The starting design is a 93-residue minibinder that rests mainly on its second helix, with support from the first and third. Its target is a RelE/ParE family toxin from a type II toxin-antitoxin system of the Parcubacteria group, possibly a single domain of that protein.

Target sequence: MFEISFDSRALKDLQTIPRQSALLLSKVLAIMEGNPFAPELRVKKLEDPLVGYRVRKGDYRILFEVVGKKVFVYAIRHRKDAYR

Starting design: QIKLIPVEITVKGKTLNFKVPDEETARDVREVAEALEKGESPEELFYRKTLNFVALFLQEEGGKLSEEEKESLRELIEFLKKAASGEYLELIQ

A model of the two together, with the target as the first chain:
């Protein structure tokens, strides 16, 4: 079981998004506690200079790192999308 | 416009100067330096979070920065990468 921890700035990000989006992301985080690379998450590796991974749910992305049994969420970002 | 904050650190008598996105980052950079000064390894997730935040900032806001400001952020990223890998003595030797 993985321990999920948050950067203080990522917590602020989470507080600024719509409640329904935050609830969807919380379900993703629960899956990550079991396996941060679970196939259903469709995790992708971030490109240099960024280190770590991202998972997308709805209009938002969770950016994170994994070290041992710890998952560290360092940012939550809105997906910029040309298809409006 | 974006205003970067200067931070100066000293590790084993070597002074390093960086410009950082916010006060939280300045505080985090000082904490890395304090751990290295004590001969301690900073917690791996701690300096990786700082590294990733600075890298993300450079990626998202770099177009609004001068070349000098971007170079300062790249130097900070390199410092944090070496601290994260345990190569901190090479940064101050």
């Amino acid at each position: 079981m993985f321990e999920i921890s948050f950067d203080s700035r990522a917590l602020k990000d989470l507080q600024t998004i719509p409640r329904q989006s935050a609830l969807l992301l919380s379900k993703v985080l629960a899956i990550m506690e079991g396996n941060p690379f679970a196939p259903e998450l469709r995790v992708k590796k971030l490109e240099d200079p960024l280190v770590g991974y991202r998972v997308r749910k709805g209009d938002y992305r969770i950016l994170f790192e994994v070290v041992g049994k710890k998952v560290f969420v360092y940012a939550i970002r809105h997906r910029k999308d040309a298809y409006r | 416009q974006i205003k970067l904050i200067p931070v100066e650190i000293t590790v084993k008598g070597k002074t390093l100067n960086f410009k950082v996105p916010d006060e939280e980052t300045a505080r985090d950079v000082r904490e890395v330096a304090e751990a290295l000064e004590k001969g301690e390894s900073p917690e791996e997730l701690f300096y990786r979070k700082t590294l990733n935040f600075v890298a993300l900032f450079l990626q998202e806001e770099g177009g609004k920065l001068s070349e000098e400001e971007k170079e300062s952020l790249r130097e900070l990223i390199e410092f944090l990468k070496k601290a994260a890998s345990g190569e901190y003595l090479e940064l101050i030797q």

The binder's second helix crosses strands carrying the target's Leu63, Glu65, Val67, Phe72, Tyr74 and Arg77, and touches a target loop containing Pro49, Leu50 and Val51. Its first helix meets the target's Ser8 and Arg9. All structures here are computed, and every binding outcome is inferred from them, with nothing measured. Each candidate is built from the best design so far, the incumbent, and compared with it.

We begin with Lys49 to Glu. The binder's lysine packs against the target's Asp7 and Phe72 and forms a salt bridge with Asp7, though it also lies near the positive Arg9. Taken alone, this candidate is predicted to bind far less tightly than the incumbent. No reliable pose emerges, so its contacts are unknown. Probably, reversing the charge turns attraction to Asp7 into repulsion. The lysine stays.

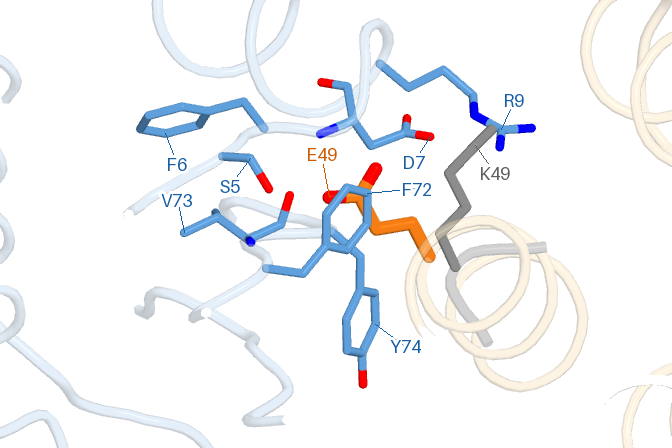
Lys49 to Glu, laid onto the earlier pose near the target's Asp7, Arg9 and Phe72, with the old side chain gray, the new one orange and target residues blue. These views use one predicted model apiece and draw its polar contacts as dashes; a bond that most other predictions lack is treated as absent in the text.

Next come Arg48 to His and Phe53 to His. The arginine packs and forms a salt bridge with the target's Glu65, while the phenylalanine lies against its Arg9. From what the model says, the pair likely enhances binding greatly. His48 hydrogen-bonds to Glu65 and packs against both it and the target's Val51. His53 keeps the packing on Arg9 and adds a hydrogen bond, although the binder's Asp22 loses its salt bridge there. A compact ring that can both pack and hydrogen-bond plausibly suits these partly polar sites, but neither replacement can be credited separately. Both enter the incumbent.

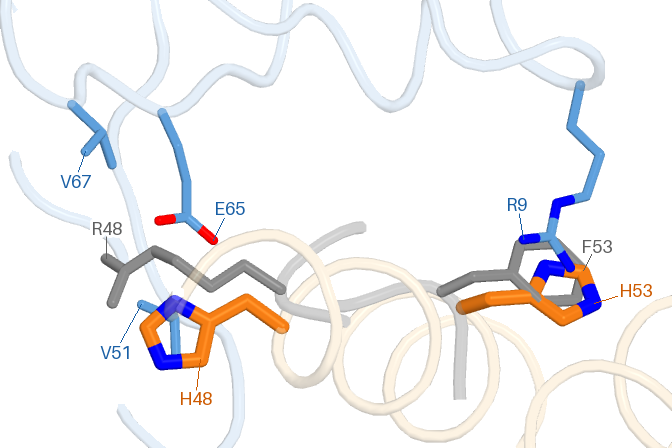
Arg48 to His and Phe53 to His, with the target's Arg9, Val51 and Glu65.

Another candidate combines Ala55 to Val with Glu60 to Asp. The alanine sits against the target's Pro49 and Leu50, and the glutamate packs and pairs its charge with Arg77. Predicted binding is worse than the incumbent's. Val55 touches the same loop residues, and Asp60 keeps the salt bridge but loses the packing. The branched valine may fit awkwardly, or the shorter acid may cover too little of the arginine. Neither is kept.

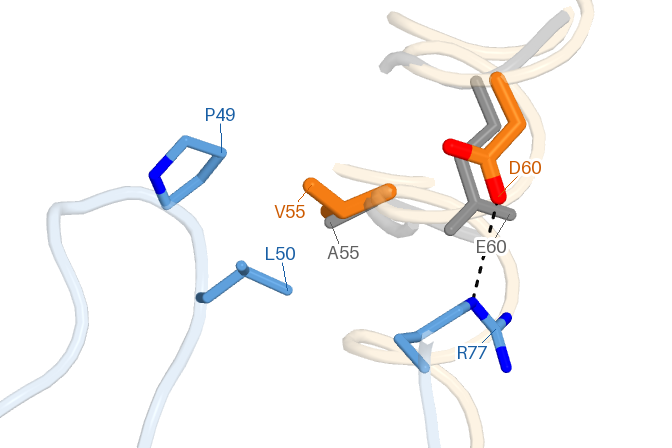
Ala55 to Val and Glu60 to Asp, with the target's Pro49, Leu50 and Arg77.

The same positions, facing that loop and Arg77, now receive Ala55 to Gly and Glu60 to Lys. The candidate is expected to be a far worse binder than the incumbent. Gly55 only grazes the target's Leu50, and Lys60 hardly reaches its Arg77 and Asp81. Glycine removes a packing methyl group and tends to destabilize helices, while lysine puts a positive charge where a salt bridge needs a negative one. Either could contribute, and both are dropped.

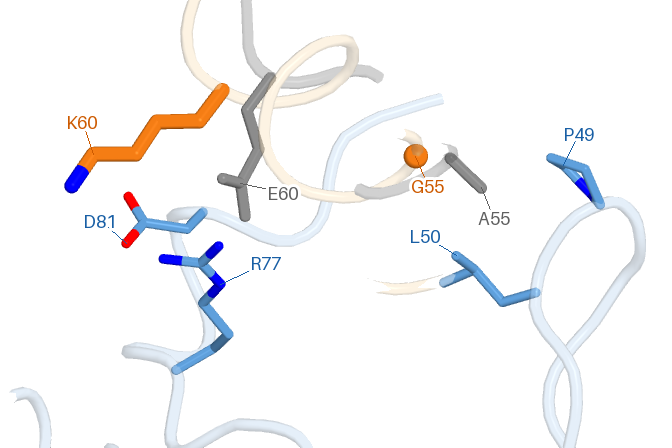
Ala55 to Gly and Glu60 to Lys, with the target's Pro49, Leu50, Arg77 and Asp81.

Leu56 to Gln is then paired with Glu60 to Asp. The leucine packs against the target's Leu50, Leu63 and Tyr74, near the glutamate's link to Arg77. As modelled, this candidate may well bind far less tightly than the incumbent. Gln56 makes only glancing contact with Leu50, Leu63 and Arg77, while Asp60 retains the salt bridge. A polar amide is probably a poor partner for the target's leucines, though the shortened acid may share the blame. The incumbent stands.

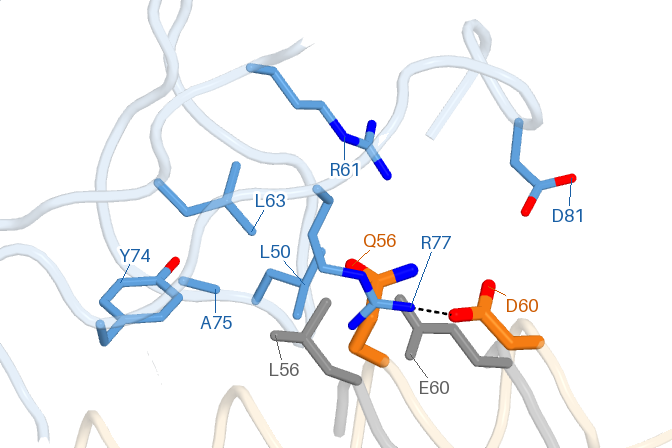
Leu56 to Gln and Glu60 to Asp, with the target's Leu50, Leu63, Tyr74 and Arg77.

Near the start of the second helix comes Leu45 to Thr. This leucine lies on the target's Glu65, Val67 and Phe72. The model suggests that the replacement likely enhances binding. Thr45 keeps Glu65 and Phe72 but gives up Val67, and the binder's Glu24 no longer sits close to the target's like-charged Asp7. A smaller, partly polar side chain may be more comfortable beside Glu65, although the contacts give no clear explanation. Thr45 is carried forward.

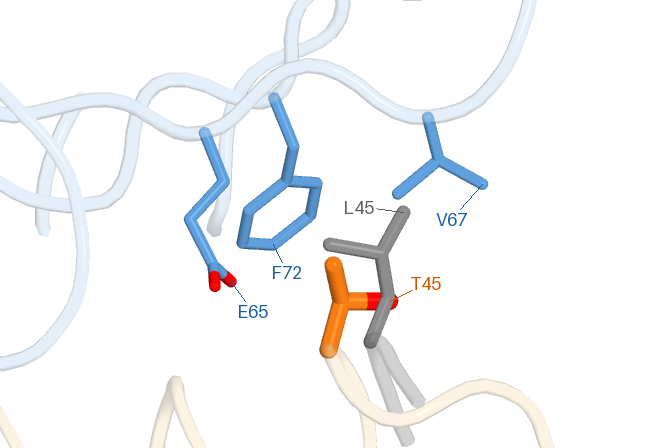
Leu45 to Thr, with the target's Glu65, Val67 and Phe72.

Leu51 to Phe alters a binder residue that only brushes the target's Pro49 and Val51. Computed binding is far worse than the incumbent's. Phe51 packs against Val51, and the binder's Lys49 picks up a salt bridge with the target's Asp7, so the contacts do not account for the loss. Perhaps the large ring disturbs the binder's own packing. The leucine remains.

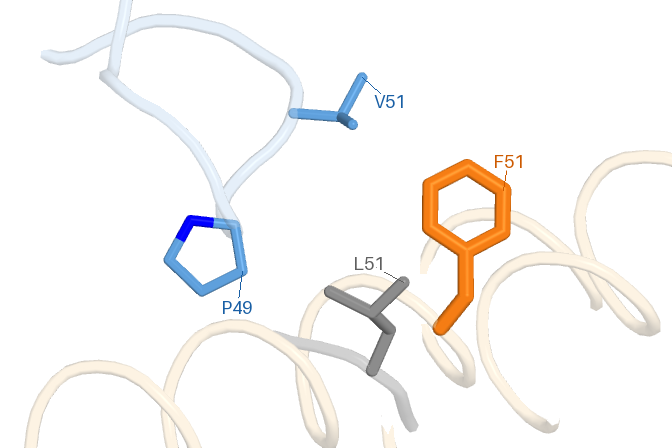
Leu51 to Phe, with the target's Pro49 and Val51.

With Leu56 to Glu, we return to the side chain resting on the target's Leu50 and Leu63. The candidate is predicted to be a worse binder than the incumbent. Glu56 trades that packing for salt bridges with the target's Arg61 and Arg77. Meanwhile the binder's Glu60 loses its bridge to Arg77, and His53 its hydrogen bond to Arg9. The new charge pairs apparently cannot repay these losses, and the replacement is set aside.

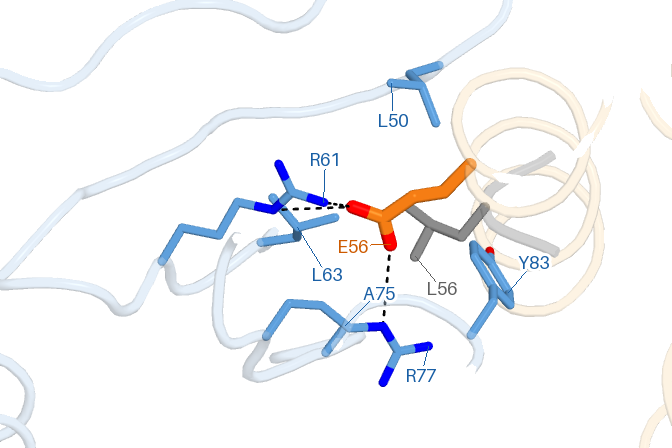
Leu56 to Glu, with the target's Leu50, Arg61, Leu63 and Arg77.

His53 to Asn and Glu60 to Tyr arrive together. The histidine packs and hydrogen-bonds with the target's Arg9, and the glutamate pairs with its Arg77. This candidate is expected to bind far less tightly than the incumbent. The pose shifts, Asn53 touches Arg9 without the hydrogen bond, and Tyr60 lies against the target's Ala82 and Tyr83. Losing polar links to both arginines probably loosens the helix's placement, though the separate costs are unknown. Neither replacement survives.

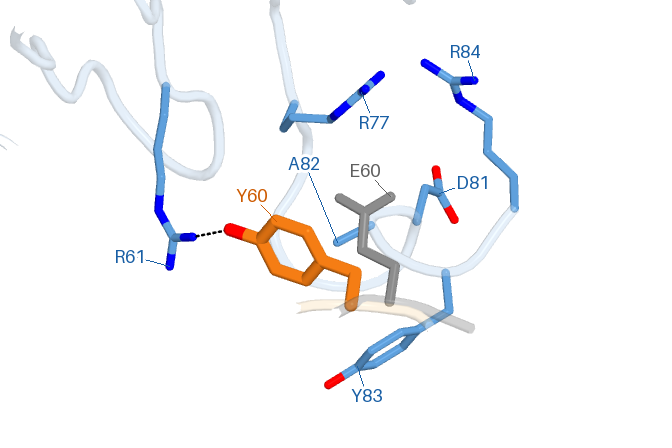
Glu60 to Tyr, with the target's Arg77, Ala82 and Tyr83.

Leu51 to Ala shrinks the residue that skims the target's Pro49 and Val51. By the model's account, it likely diminishes binding. Ala51 has no lasting target contact. Elsewhere, the binder's Thr45 leaves the target's Phe72 and its Ile77 leaves Pro49, despite some added salt bridges and packing. Since both a larger and a smaller side chain fare worse, Leu51 may help hold its neighbors in position. It is retained.

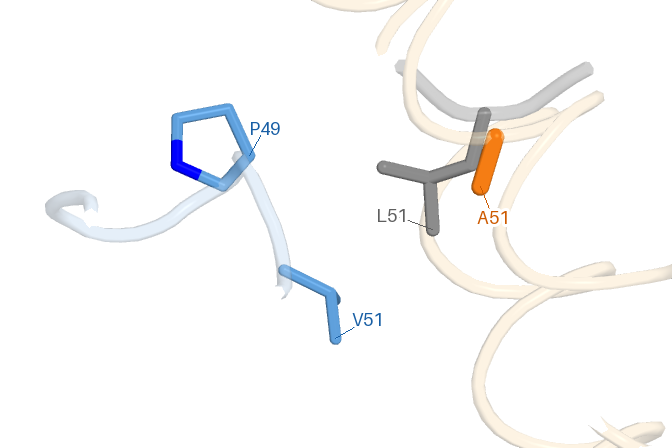
Leu51 to Ala, with the target's Pro49 and Val51.

Now consider Asn52 to Leu with Ile77 to Met. The asparagine packs against the target's Leu50 and Tyr74 and hydrogen-bonds to Tyr74 and the backbone of Val51. The isoleucine, in the binder's third helix, rests on the target's Pro49. Modelled binding is far worse than the incumbent's. Leu52 packs against Val51, Phe72 and Tyr74, but its side chain cannot hydrogen-bond. Met77 scarcely meets the loop, and the binder's Ala55 comes away from Leu50. Lost hydrogen bonds and looser loop packing are both plausible causes. The pair is discarded.

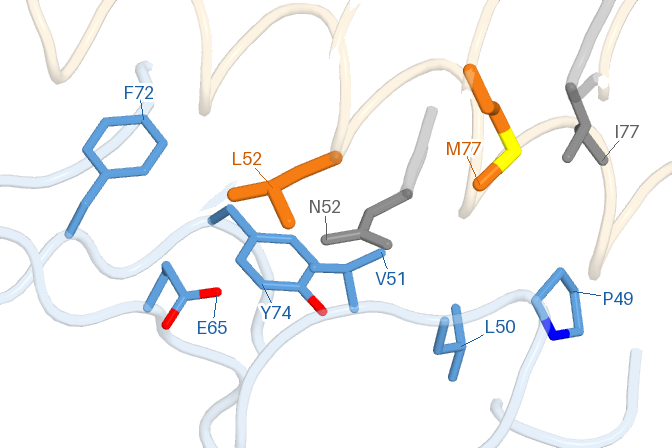
Asn52 to Leu and Ile77 to Met, with the target's Pro49, Leu50, Val51, Phe72 and Tyr74.

Leu56 to Asp again changes the binder's contact with the target's Leu50 and Leu63. The candidate is expected to be a far worse binder than the incumbent, and the model cannot place it with confidence. Like glutamate, aspartate brings charge to a hydrophobic patch, and it may be too short to reach the nearby arginines in compensation. Leu56 stays.

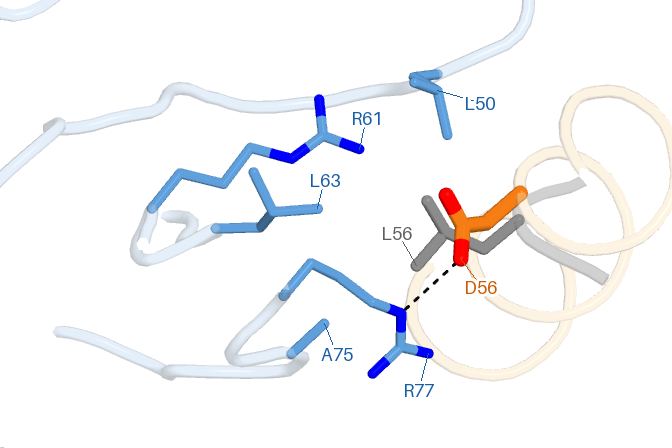
Leu56 to Asp, with the target's Leu50, Arg61, Leu63 and Arg77.

Leu56 to Ile puts an isomer at the same spot against the target's Leu50 and Leu63. Taken alone, this candidate is predicted to bind about as tightly as the incumbent. Ile56 keeps both contacts and also packs against the target's Arg77. The site seems to accept different branching when size and hydrophobicity are preserved. With no clear gain, the incumbent keeps its leucine.

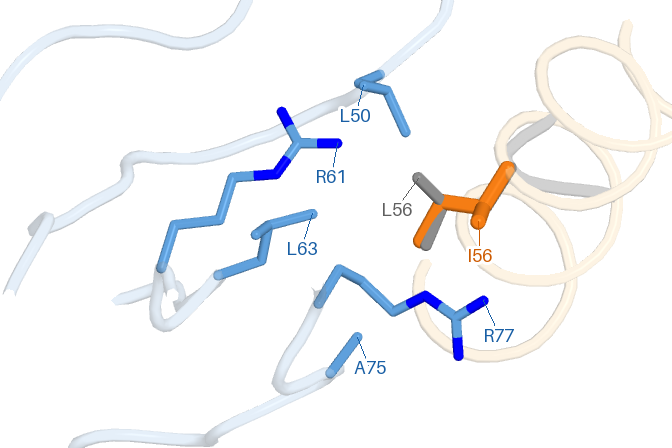
Leu56 to Ile, with the target's Leu50, Leu63 and Arg77.

The following candidate has Asn52 to Asp and Lys64 to Ala. The asparagine hydrogen-bonds to the target's Tyr74 and Val51 backbone, whereas the lysine has no stable target contact. From what the model says, the pair likely diminishes binding greatly. The binder adopts a different pose, with Asp52 against the target's Leu50 and salt-bridged to Arg77, while Ala64 stays clear. Aspartate resembles asparagine in shape but lacks its hydrogen-bond donor, which may unseat the helix. An indirect effect of Ala64 cannot be excluded, and neither is adopted.

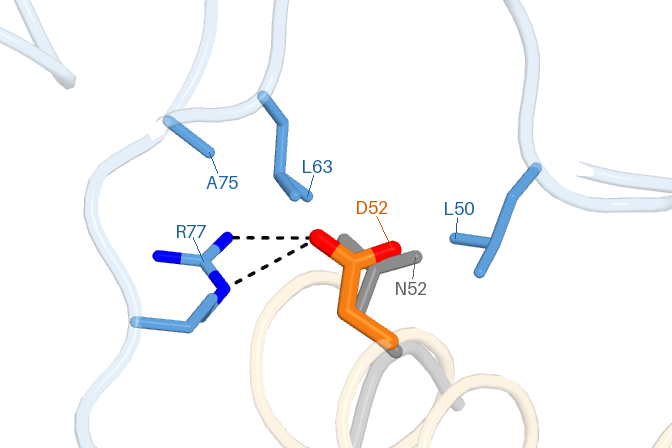
Asn52 to Asp, with the old binder laid onto the candidate's pose beside the target's Leu50, Leu63 and Arg77.

Glu24 to Ser and Lys49 to Arg involve the first and second helices. The glutamate hydrogen-bonds to the target's Ser8 and packs and forms a salt bridge with Arg9, while the lysine lies on Asp7 and Phe72. Predicted binding is far worse than the incumbent's. Ser24 only just reaches Arg9, Arg49 keeps Phe72 alone, and the binder's Thr45 moves from Phe72 to Val67. Serine probably lacks the reach and charge needed here, and arginine's broader tip may also disturb the fit. Both original residues remain.

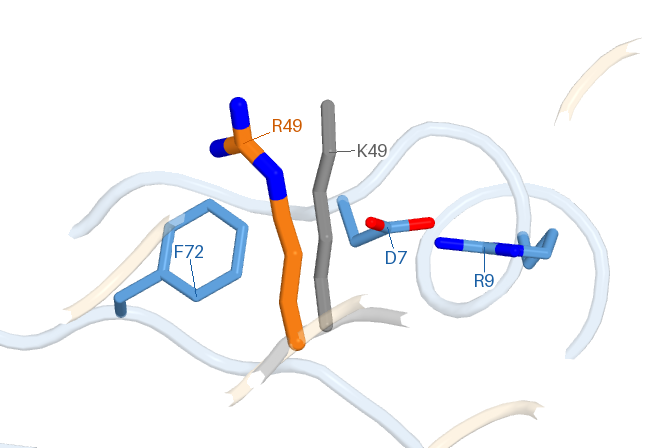
Lys49 to Arg, with the target's Asp7, Arg9 and Phe72.

Asn52 to Thr comes with Leu56 to Phe. These positions supply the hydrogen bonds to the target's Val51 and Tyr74 and the packing on Leu50 and Leu63. The candidate is predicted to be a far worse binder than the incumbent, with no dependable pose to inspect. Threonine may be unable to reproduce the amide's bonds, and phenylalanine may be too bulky. The incumbent is unchanged.

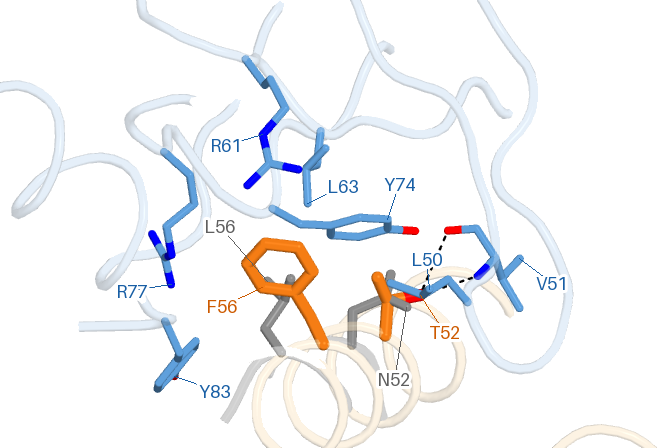
Asn52 to Thr and Leu56 to Phe, with the target's Leu50, Val51, Leu63 and Tyr74.

Those same contacts are at stake in Asn52 to His with Leu56 to Met. This candidate is predicted to bind less tightly than the incumbent. His52 packs against the target's Val51, Glu65, Phe72 and Tyr74 and hydrogen-bonds to Glu65. Met56 spreads beyond Leu50 and Leu63 to Tyr74, Ala75 and Arg77. However, the pose shifts, the backbone hydrogen bond disappears, and the binder's Glu24 and Asp28 lose contacts with the target's Arg9. Broader packing seems to come at the expense of specific anchors, and the pair is left behind.

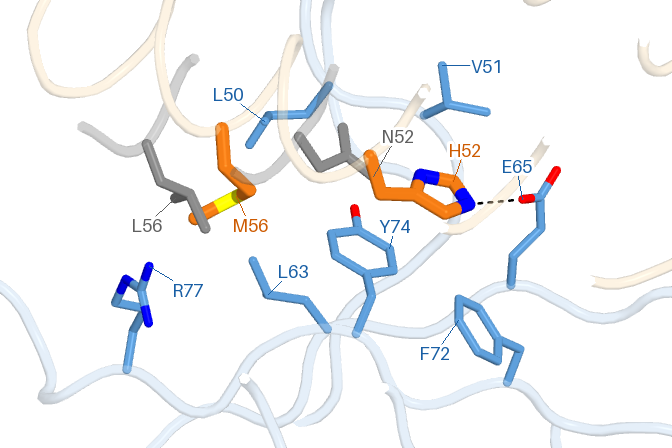
Asn52 to His and Leu56 to Met, with the target's Leu50, Val51, Leu63, Glu65 and Tyr74.

Glu44 to Asp and Glu61 to Gln lie toward opposite ends of the second helix. Glu44 sits near the target's like-charged Glu65, and Glu61 has no persistent target contact. The model indicates that the pair likely enhances binding. Asp44 makes no regular contact, and Gln61 lightly brushes the target's Arg84. Drawing an acid back from Glu65 may relieve repulsion, but this is uncertain: the replacements are not separated, the binder's Glu24 approaches the target's Asp7 again, and its Ile77 leaves Pro49. Both are kept.

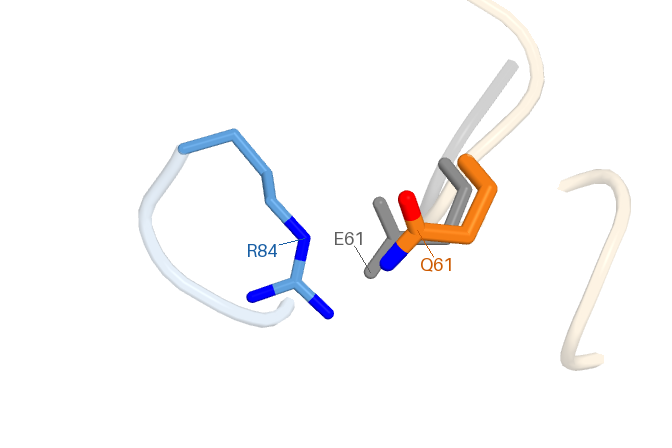
Glu61 to Gln, with the target's Arg84.

That candidate is the best overall, carrying Glu44 to Asp, Leu45 to Thr, Arg48 to His, Phe53 to His and Glu61 to Gln. Its interface is modelled with confidence, and it is predicted to bind far better than the starting design.

Final design: QIKLIPVEITVKGKTLNFKVPDEETARDVREVAEALEKGESPEDTFYHKTLNHVALFLQEQGGKLSEEEKESLRELIEFLKKAASGEYLELIQ

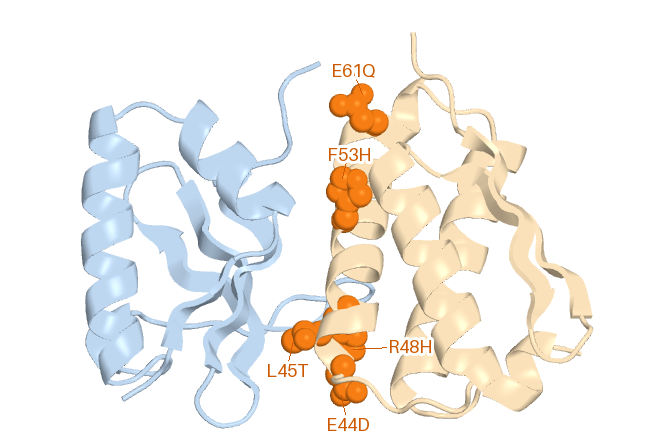
The final complex, with the target pale blue, the binder pale orange and side chains that differ from the start as orange spheres.

At the center of this interface, the predictions favor a close fit. Binder position 56 wants leucine or isoleucine against the target's Leu50 and Leu63, with a small alanine at 55 beside it. Asn52 supplies an amide that hydrogen-bonds to the target's Val51 backbone, and every candidate replacing it fares worse, though always with a second change. Leu51 is worth preserving despite its slight contact.

Around that center, the predictions favor side chains that combine packing with polar bonds. Histidines at 48 and 53, tested together, serve the target's Glu65 and Arg9. Thr45 and Lys49 rest on its Phe72, with the lysine also beside Asp7. The binder's Glu24, Thr25 and Asp28 gather around Arg9, while Glu60 pairs with the target's Arg77 and Lys81 with its Asp48. The shorter acid at 44 and the neutral amide at 61 are favored as a pair.

The predictions argue against acids at 49 and 56, against a much larger or smaller residue at 51, and, less directly, against giving up the glutamates at 24 and 60. They also discourage adding packing or salt bridges where doing so displaces the contacts that hold the second helix in place.